User: The target is a Toprim domain-containing protein from Candidatus Woesearchaeota archaeon, and the binder is a nanobody. Which surface of the target does the binder cover?
Target sequence: MEQLNQLKNLKNDEIIVVEGKNDMRALRKLGIDSSIFLLNNRYKSLVERSESLAKSSRVILLLDTDQKGQELTKQMQNHLKDQGVHVNTKLGKTLLRTAGCRTVESLASVLNKTG
Starting nanobody sequence: QVQLQESGGGLVQAGGSLRLSCAASGSDFSDDPMGWYRQAPGKEREFVAGIDWSGRTDYADSVKGRFTISRDNAKNTVYLQMNSLKPEDTAVYYCAVPVDFVGLRYLRKRDAVDYWGQGTQVTVSS

Predicted structure:
Amino acid sequence: MEQLNQLKNLKNDEIIVVEGKNDMRALRKLGIDSSIFLLNNRYKSLVERSESLAKSSRVILLLDTDQKGQELTKQMQNHLKDQGVHVNTKLGKTLLRTAGCRTVESLASVLNKTG
Amino acid sequence: QVQLQESGGGLVQAGGSLRLSCAASGSDFSDDPMGWYRQAPGKEREFVAGIDWSGRTDYADSVKGRFTISRDNAKNTVYLQMNSLKPEDTAVYYCAVPVDFVGLRYLRKRDAVDYWGQGTQVTVSS
């Protein structure tokens, strides 16, 4: 699967952004050991988290494609764009669509079933 | 409440060995990288060693071949075996965990570390 291979082979200045630990665990089960930033991990605001990410030159947003996930993607894109960060949302959206699921944490169970 | 507690520091002669432990409580860090920094008097904290969830390790050049990092996830603990100690290894050693930036390379970035221990003193005499 092309999207999985891209996520496994990220450059040093790239980081995957997911919402929480369950999303990260799903990616680890799929063999993705790339660096991950967790949006919903501690008391920090989205603005503070975006400022931390702004020190990276390239961000790959991999968030759920349901209503909550789409709003979070939009908010993160706006904050990061304002800080001059390159943001890729297409890779994550394509992965979820191709896998036939709307949540990142479901990816491992869905894709491991289909081999 | 997350707490990191270092132990195993002390006074040792040059050429000697020490083993540091960092026991974590308040959260399970099995999915996170964990590591060690040190701070000599009058200097900034510097990266020493890190280990990630898959067992990959990273070392500062000054300690490669002498120091070995390991972890025991069942005890939520990371270890630093320090061999062939030199006077320049004298420092306070700090346990470090970056929980927002989950990646071994972020252990090298002091600003990405979210949790610090209180430190344990290592003194190497000649």

Model: It covers a greasy patch with a charged rim. Target residues Ile15, Ile36, Phe37, Leu38 and Leu53 supply the oily part. Around them stand the positive side chains of Lys21, Arg25, Arg28, Arg42 and Lys44, with one acid, Asp33. The binder's third loop (CDR3) lays Phe101 on Ile15, Phe37, Ser52 and Leu53, while its Asp31, Asp32, Asp100 and Asp114 form salt bridges with the basic rim. Both chains are numbered straight along the sequence. The structures are computed, and so is every change in binding discussed here; none has been measured.

User: Start with Phe101 in the binder. Does F101Y raise predicted binding?

Model: It doesn't; predicted binding falls sharply, and the starting design stays the working design. Phe101 sits on target residues Ile15, Phe37, Ser52 and Leu53. The model gives no reliable placement for Tyr101, so its contacts can't be read. A likely reason is that the added hydroxyl puts a polar group where a bare ring fits an oily patch.

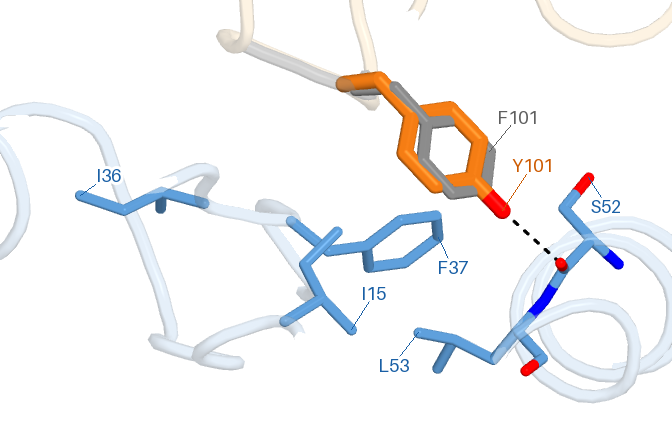
F101Y, with the old side chain in gray, the new one in orange, and target residues Ile15, Ile36, Phe37, Ser52 and Leu53 in blue. These views use one predicted model apiece and draw its polar contacts as dashes; the text follows the consensus of the predictions, so the two can differ.

User: Next is V99A, also in CDR3. Is this mutant affinity-enhancing, affinity-reducing or neutral?

Model: Affinity-enhancing, by prediction, so Ala99 enters the working design. Val99 packs against the target's Arg42 and hydrogen-bonds to Asn41 through its backbone. Ala99 keeps the backbone bond and gives up the packing. The contacts show only a loss, so they don't explain the gain.

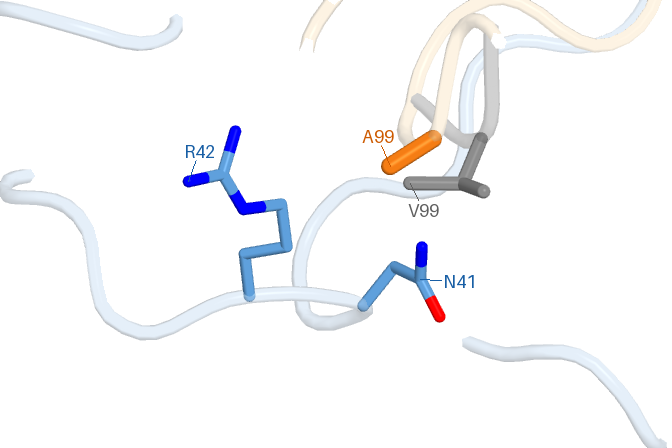
V99A beside target residues Asn41 and Arg42.

User: Does F101G + Y106H + D111A give better predicted affinity than the working design?

Model: No, much poorer predicted affinity, and the working design stands. Before the swaps, binder Phe101 covers the oily patch, Tyr106 packs on the target's Ile15 and Ser35 and hydrogen-bonds to Ser56, and Asp111 only grazes Lys55. None of the three new residues has a trustworthy modelled position. Glycine has no side chain to fill Phe101's place, which may account for much of the drop, but the three swaps can't be separated.

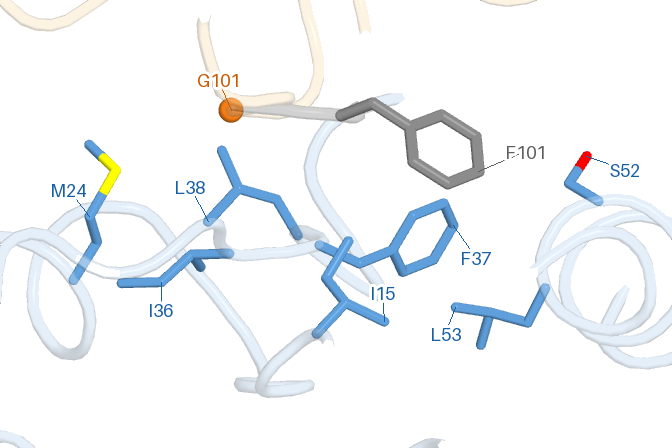
F101G, laid onto the earlier design's pose, with target residues Ile15, Met24, Ile36, Phe37, Leu38, Ser52 and Leu53.

User: Does V102H improve predicted binding?

Model: No, it makes predicted binding worse, so Val102 stays. Val102 packs on the target's Met24 and Leu38 and pairs backbone to backbone with Ile36. His102 keeps all of that, also packs on Ile36, and adds a backbone hydrogen bond to Arg28. Elsewhere, though, Ala99 loses its bond to Asn41, and Asp100 and Asp114 no longer pack on Arg42. Those losses may outweigh the local gains.

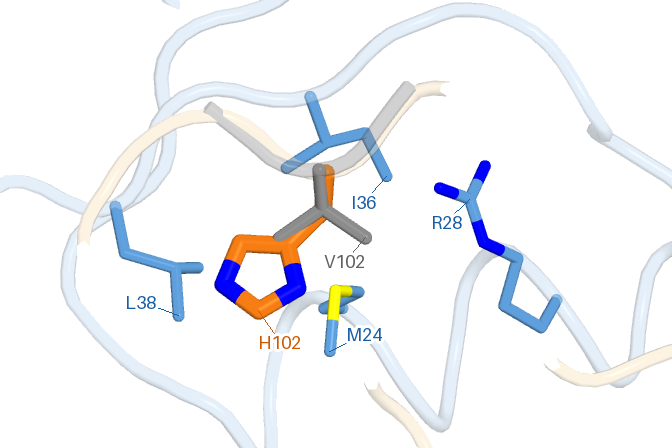
V102H among target residues Met24, Arg28, Ile36 and Leu38.

User: Back to position 101. What does F101I do to predicted binding?

Model: It impairs it badly, and Phe101 remains. Isoleucine is just as oily, yet it touches only the target's Phe37, losing Ile15, Ser52 and Leu53. Ala99's bond to Asn41 and Asp114's salt bridge with Arg42 go too. Being greasy is probably not enough here; the side chain seems to need the breadth of an aromatic ring.

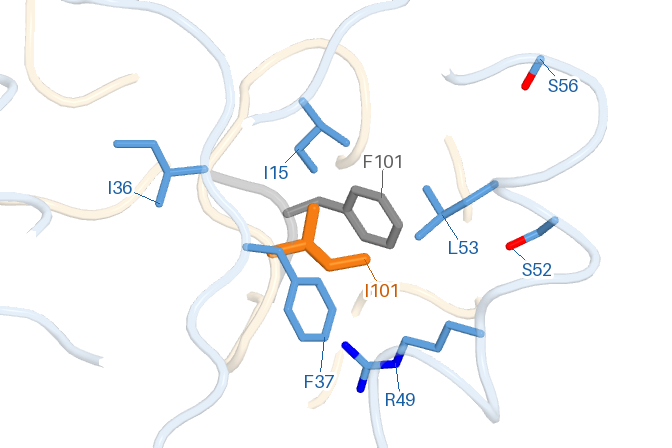
F101I with target residues Ile15, Ile36, Phe37, Arg49, Ser52, Leu53 and Ser56.

User: Does F101Q raise predicted binding?

Model: It doesn't; it lowers it by a wide margin, and the working design is unchanged. The model can't settle where Gln101 goes, so there are no new contacts to compare with Phe101's broad packing. Glutamine's polar end is probably a poor match for the oily surface around the target's Phe37.

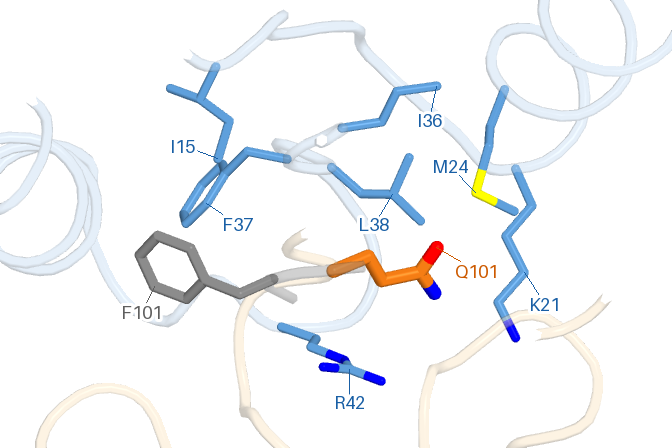
F101Q with target residues Ile15, Lys21, Met24, Ile36, Phe37, Leu38 and Arg42.

User: Now the first loop, CDR1. How would you classify D31G?

Model: Affinity-reducing, by prediction, and strongly so; Asp31 stays. Asp31 packs on the target's Met24 and forms a salt bridge with Arg25, whereas Gly31 makes only marginal contact with Met24 and Arg28. Nearby binder residues partly compensate: Asp28 picks up a salt bridge with Arg25, and Ser27 a hydrogen bond to Lys21. That doesn't rescue the prediction, perhaps because glycine leaves this spot without a side chain.

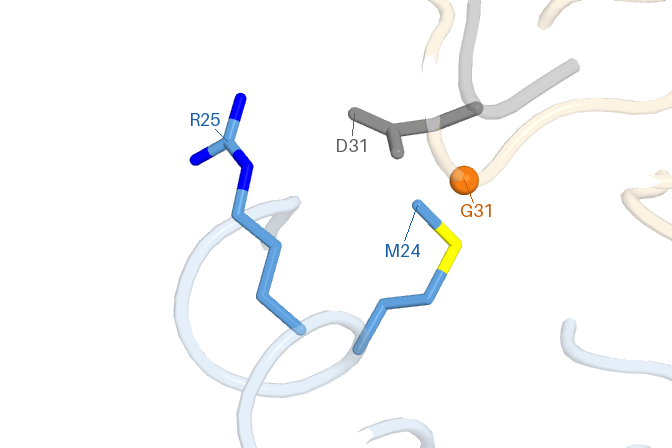
D31G beside target residues Met24 and Arg25.

User: Does P33D + V102H give better predicted affinity than the working design?

Model: Yes, better predicted affinity, and both swaps are carried forward. His102 packs on the target's Met24, Ile36 and Leu38 and keeps the backbone pairing with Ile36. Position 33, in CDR1, has no steady target contact with either proline or aspartate. Asp31 now packs on Arg25, while Asp114 loses its contacts with Arg42. V102H alone is predicted to weaken this same parent, so the benefit depends on having P33D alongside. The contacts don't show how Asp33 helps.

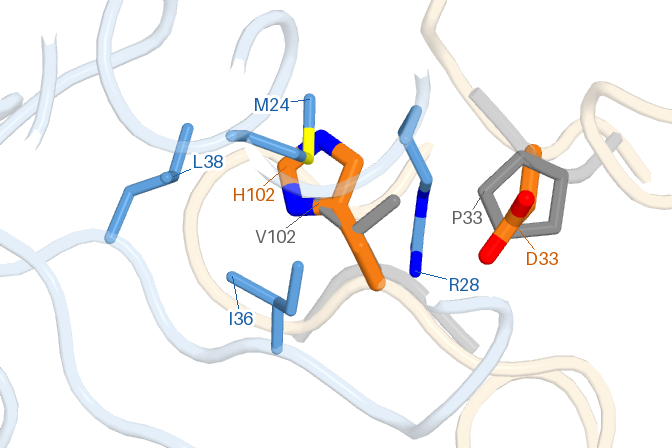
V102H and P33D, with target residues Met24, Arg28, Ile36 and Leu38.

User: Does H102Y + Y115D improve predicted binding?

Model: No, it makes predicted binding worse, so His102 and Tyr115 stay. Tyr102 reproduces every contact His102 makes with the target's Met24, Ile36 and Leu38. Asp115 even gains a hydrogen bond to the target's Tyr43 and packs on it, where Tyr115 had no steady contact. Nothing in these contacts accounts for the drop, and the two swaps aren't separated.

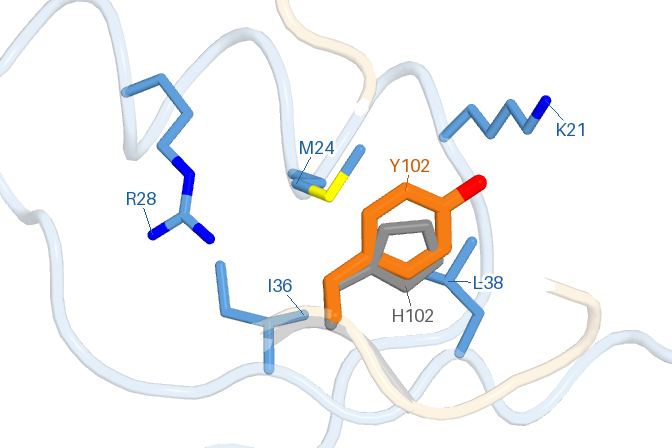
H102Y with target residues Lys21, Met24, Arg28, Ile36 and Leu38.

User: What does D100E + H102R + G103Q do to predicted binding?

Model: It impairs it severely, and the working design holds. Glu100 keeps Asp100's salt bridge with the target's Lys44 and its bonds to Leu38 and Asn41, and packs more widely. Gln103 gains packing on Ser35. Arg102 keeps His102's packing but brings a positive charge close to the target's Lys21. That repulsion is a plausible cause, though the three swaps come as a set.

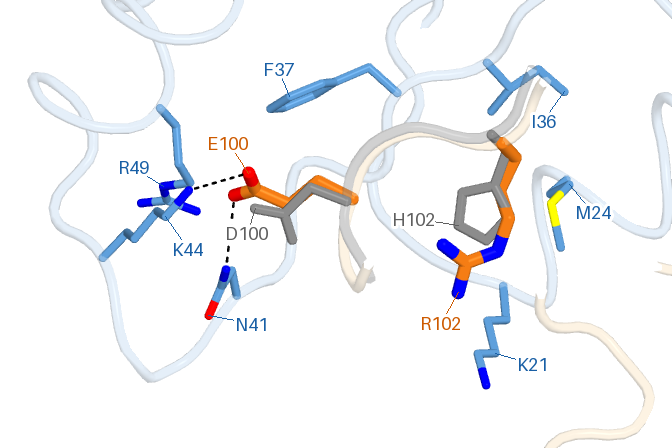
D100E and H102R, with target residues Lys21, Met24, Ile36, Phe37, Asn41, Lys44 and Arg49.

User: Does D31Y + A99V + D114Y raise predicted binding?

Model: It does, and all three swaps join the working design. Tyr31 trades Asp31's salt bridge with the target's Arg25 for packing across Arg25, Arg28 and Lys29. Val99 packs on Asn41 and Tyr43, where Ala99 had little contact. Tyr114 gives up Asp114's salt bridge with Lys44 and touches nothing steadily. An aromatic ring can lie well along basic side chains, which may favor Tyr31, but no single swap can claim the gain.

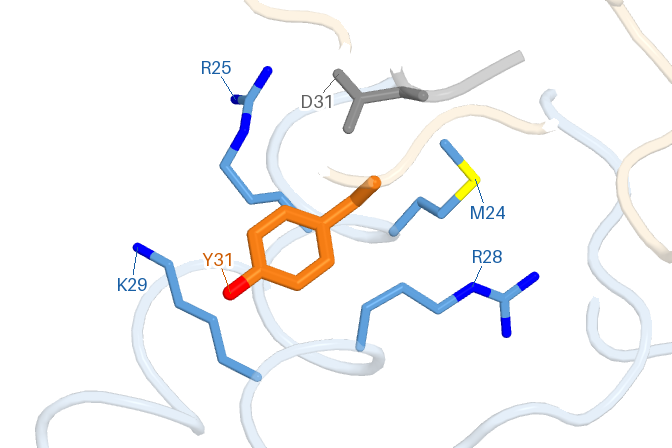
D31Y beside target residues Met24, Arg25, Arg28 and Lys29.

User: How would you classify Y31D + F101Y + R105S?

Model: Affinity-reducing, by prediction, so none is kept. Asp31 restores the salt bridge with the target's Arg25 but loses the packing on Arg28 and Lys29. Tyr101 hydrogen-bonds to Ser52 and still packs on Ile15 and Phe37, but no longer on Leu53. Ser105 loses Arg105's hydrogen bond to and packing on Asn12, probably because it is too short. Which loss matters most is unresolved.

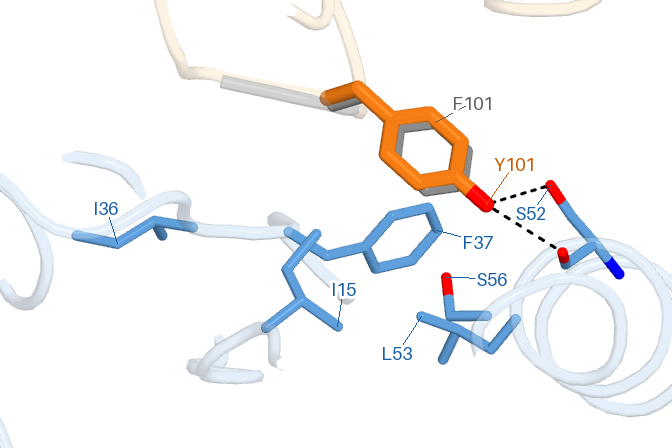
F101Y in the newer design, with target residues Ile15, Ile36, Phe37, Ser52, Leu53 and Ser56.

User: Does R56H + D100K give better predicted affinity than the working design?

Model: No, far poorer predicted affinity; Arg56 and Asp100 stay. In the second loop, CDR2, Arg56 packs on the target's Asp33 and forms a salt bridge with it, while His56 scarcely reaches it. Lys100 keeps the packing on Phe37 and the backbone pairing with Leu38, but loses Asp100's salt bridge with Lys44. Putting a positive charge near that lysine is likely unfavorable, though the two swaps' shares are unknown.

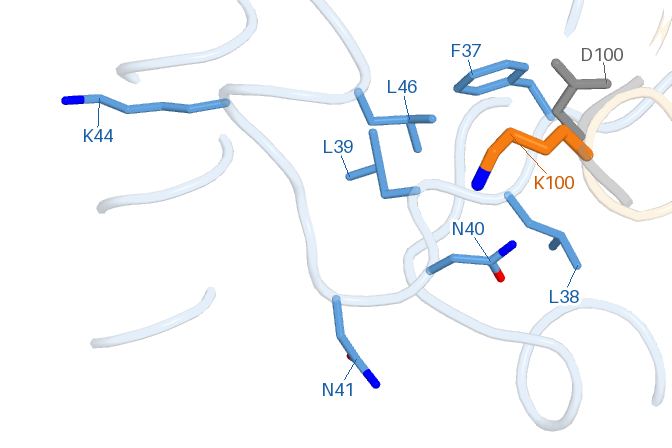
D100K with target residues Phe37, Leu38, Leu39, Asn40, Asn41, Lys44 and Leu46.

User: Does D28Q + F29I + Y115P improve predicted binding?

Model: No, it makes predicted binding worse, and the working design stays. The backbone hydrogen bond at position 28 moves from the target's Lys21 to Arg25, and so does Ser27's bond. Ile29 and Pro115 have no steady contact, replacing residues that had only slight ones. Binder Val113 also stops packing on Tyr43 and Lys44. Losing Asp28's negative charge beside a basic surface may contribute, but the swaps aren't isolated.

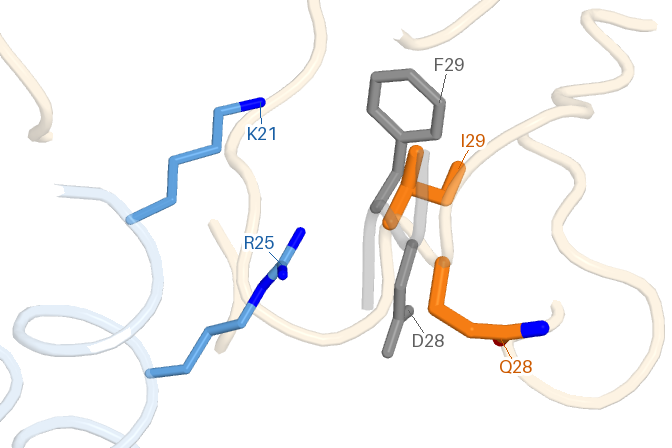
D28Q and F29I, with target residues Lys21 and Arg25.

User: What does G103S + V113Y do to predicted binding?

Model: It impairs it heavily, and neither swap is kept. Ser103 gains a hydrogen bond to the target's Ser35 and packs on it. Tyr113, however, loses Val113's packing on Tyr43 and Lys44. Val99 also leaves Tyr43, His102 leaves Ile36 and Tyr106 leaves Ser35. The larger Tyr113 may disturb the loop, though the pair can't be split.

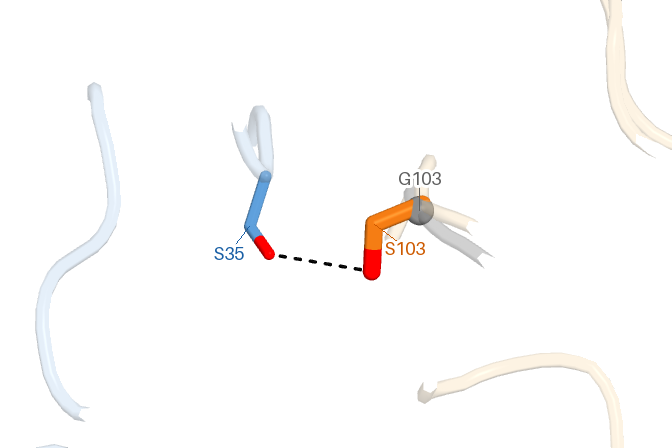
G103S beside the target's Ser35.

User: Does V99A + Y114S raise predicted binding?

Model: It doesn't; it lowers it, so Val99 and Tyr114 remain. Val99 packs on the target's Asn41 and Tyr43, while Ala99 only brushes Leu38, probably because it is too small. Position 114 has no steady contact either way. Asp28's backbone bond to Lys21, Tyr31's packing on Lys29 and Tyr106's packing on Ser35 also go. V99A was predicted to help the starting design, where Val99 packed on Arg42 instead, so its effect seems to depend on context.

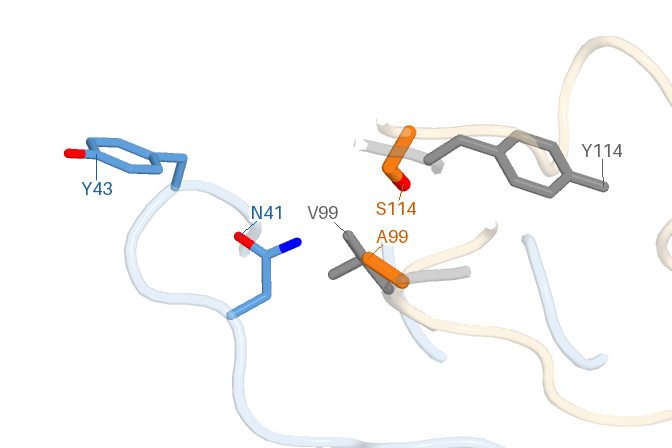
V99A and Y114S, with target residues Asn41 and Tyr43.

User: Which design is best overall, and how does it differ from the start?

Model: The best is the working design reached with D31Y + A99V + D114Y. Relative to the start it carries D31Y, P33D, V102H and D114Y, with position 99 back to valine. Its predicted binding is far better than the starting design's.
Final nanobody sequence: QVQLQESGGGLVQAGGSLRLSCAASGSDFSYDDMGWYRQAPGKEREFVAGIDWSGRTDYADSVKGRFTISRDNAKNTVYLQMNSLKPEDTAVYYCAVPVDFHGLRYLRKRDAVYYWGQGTQVTVSS

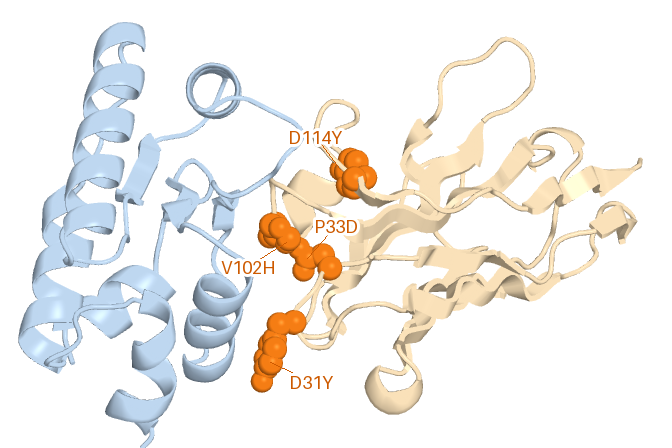
The whole final complex, with the target in pale blue, the binder in pale orange, and the side chains that differ from the start as orange spheres.

User: So what does this target want from a binder?

Model: The predictions favor, above all, phenylalanine at binder position 101, filling the oily patch of Ile15, Phe37 and Leu53. Tyrosine, isoleucine and glutamine each do much worse there on their own. Position 31 needs a real side chain: aspartate serves, glycine doesn't, and tyrosine belongs to the best design, though it arrived with other swaps.

Facing the basic rim, keep acids at 28, 32 and 100, and avoid adding positive charge at 100 or 102. Asp32 holds a salt bridge with Lys21 but was never varied, and the evidence at 28, 100 and 102 comes partly or wholly from combined swaps. Histidine at 102 is favored only together with Asp33.

Arg56 suits the target's lone acid, Asp33, and Arg105 reaches Asn12; both look worth keeping, with the same caution about combined swaps. Valine at 99 and 113 fits around Tyr43 in the final design. Finally, an added contact is no guarantee: several mutants gain one and are still predicted to bind less well.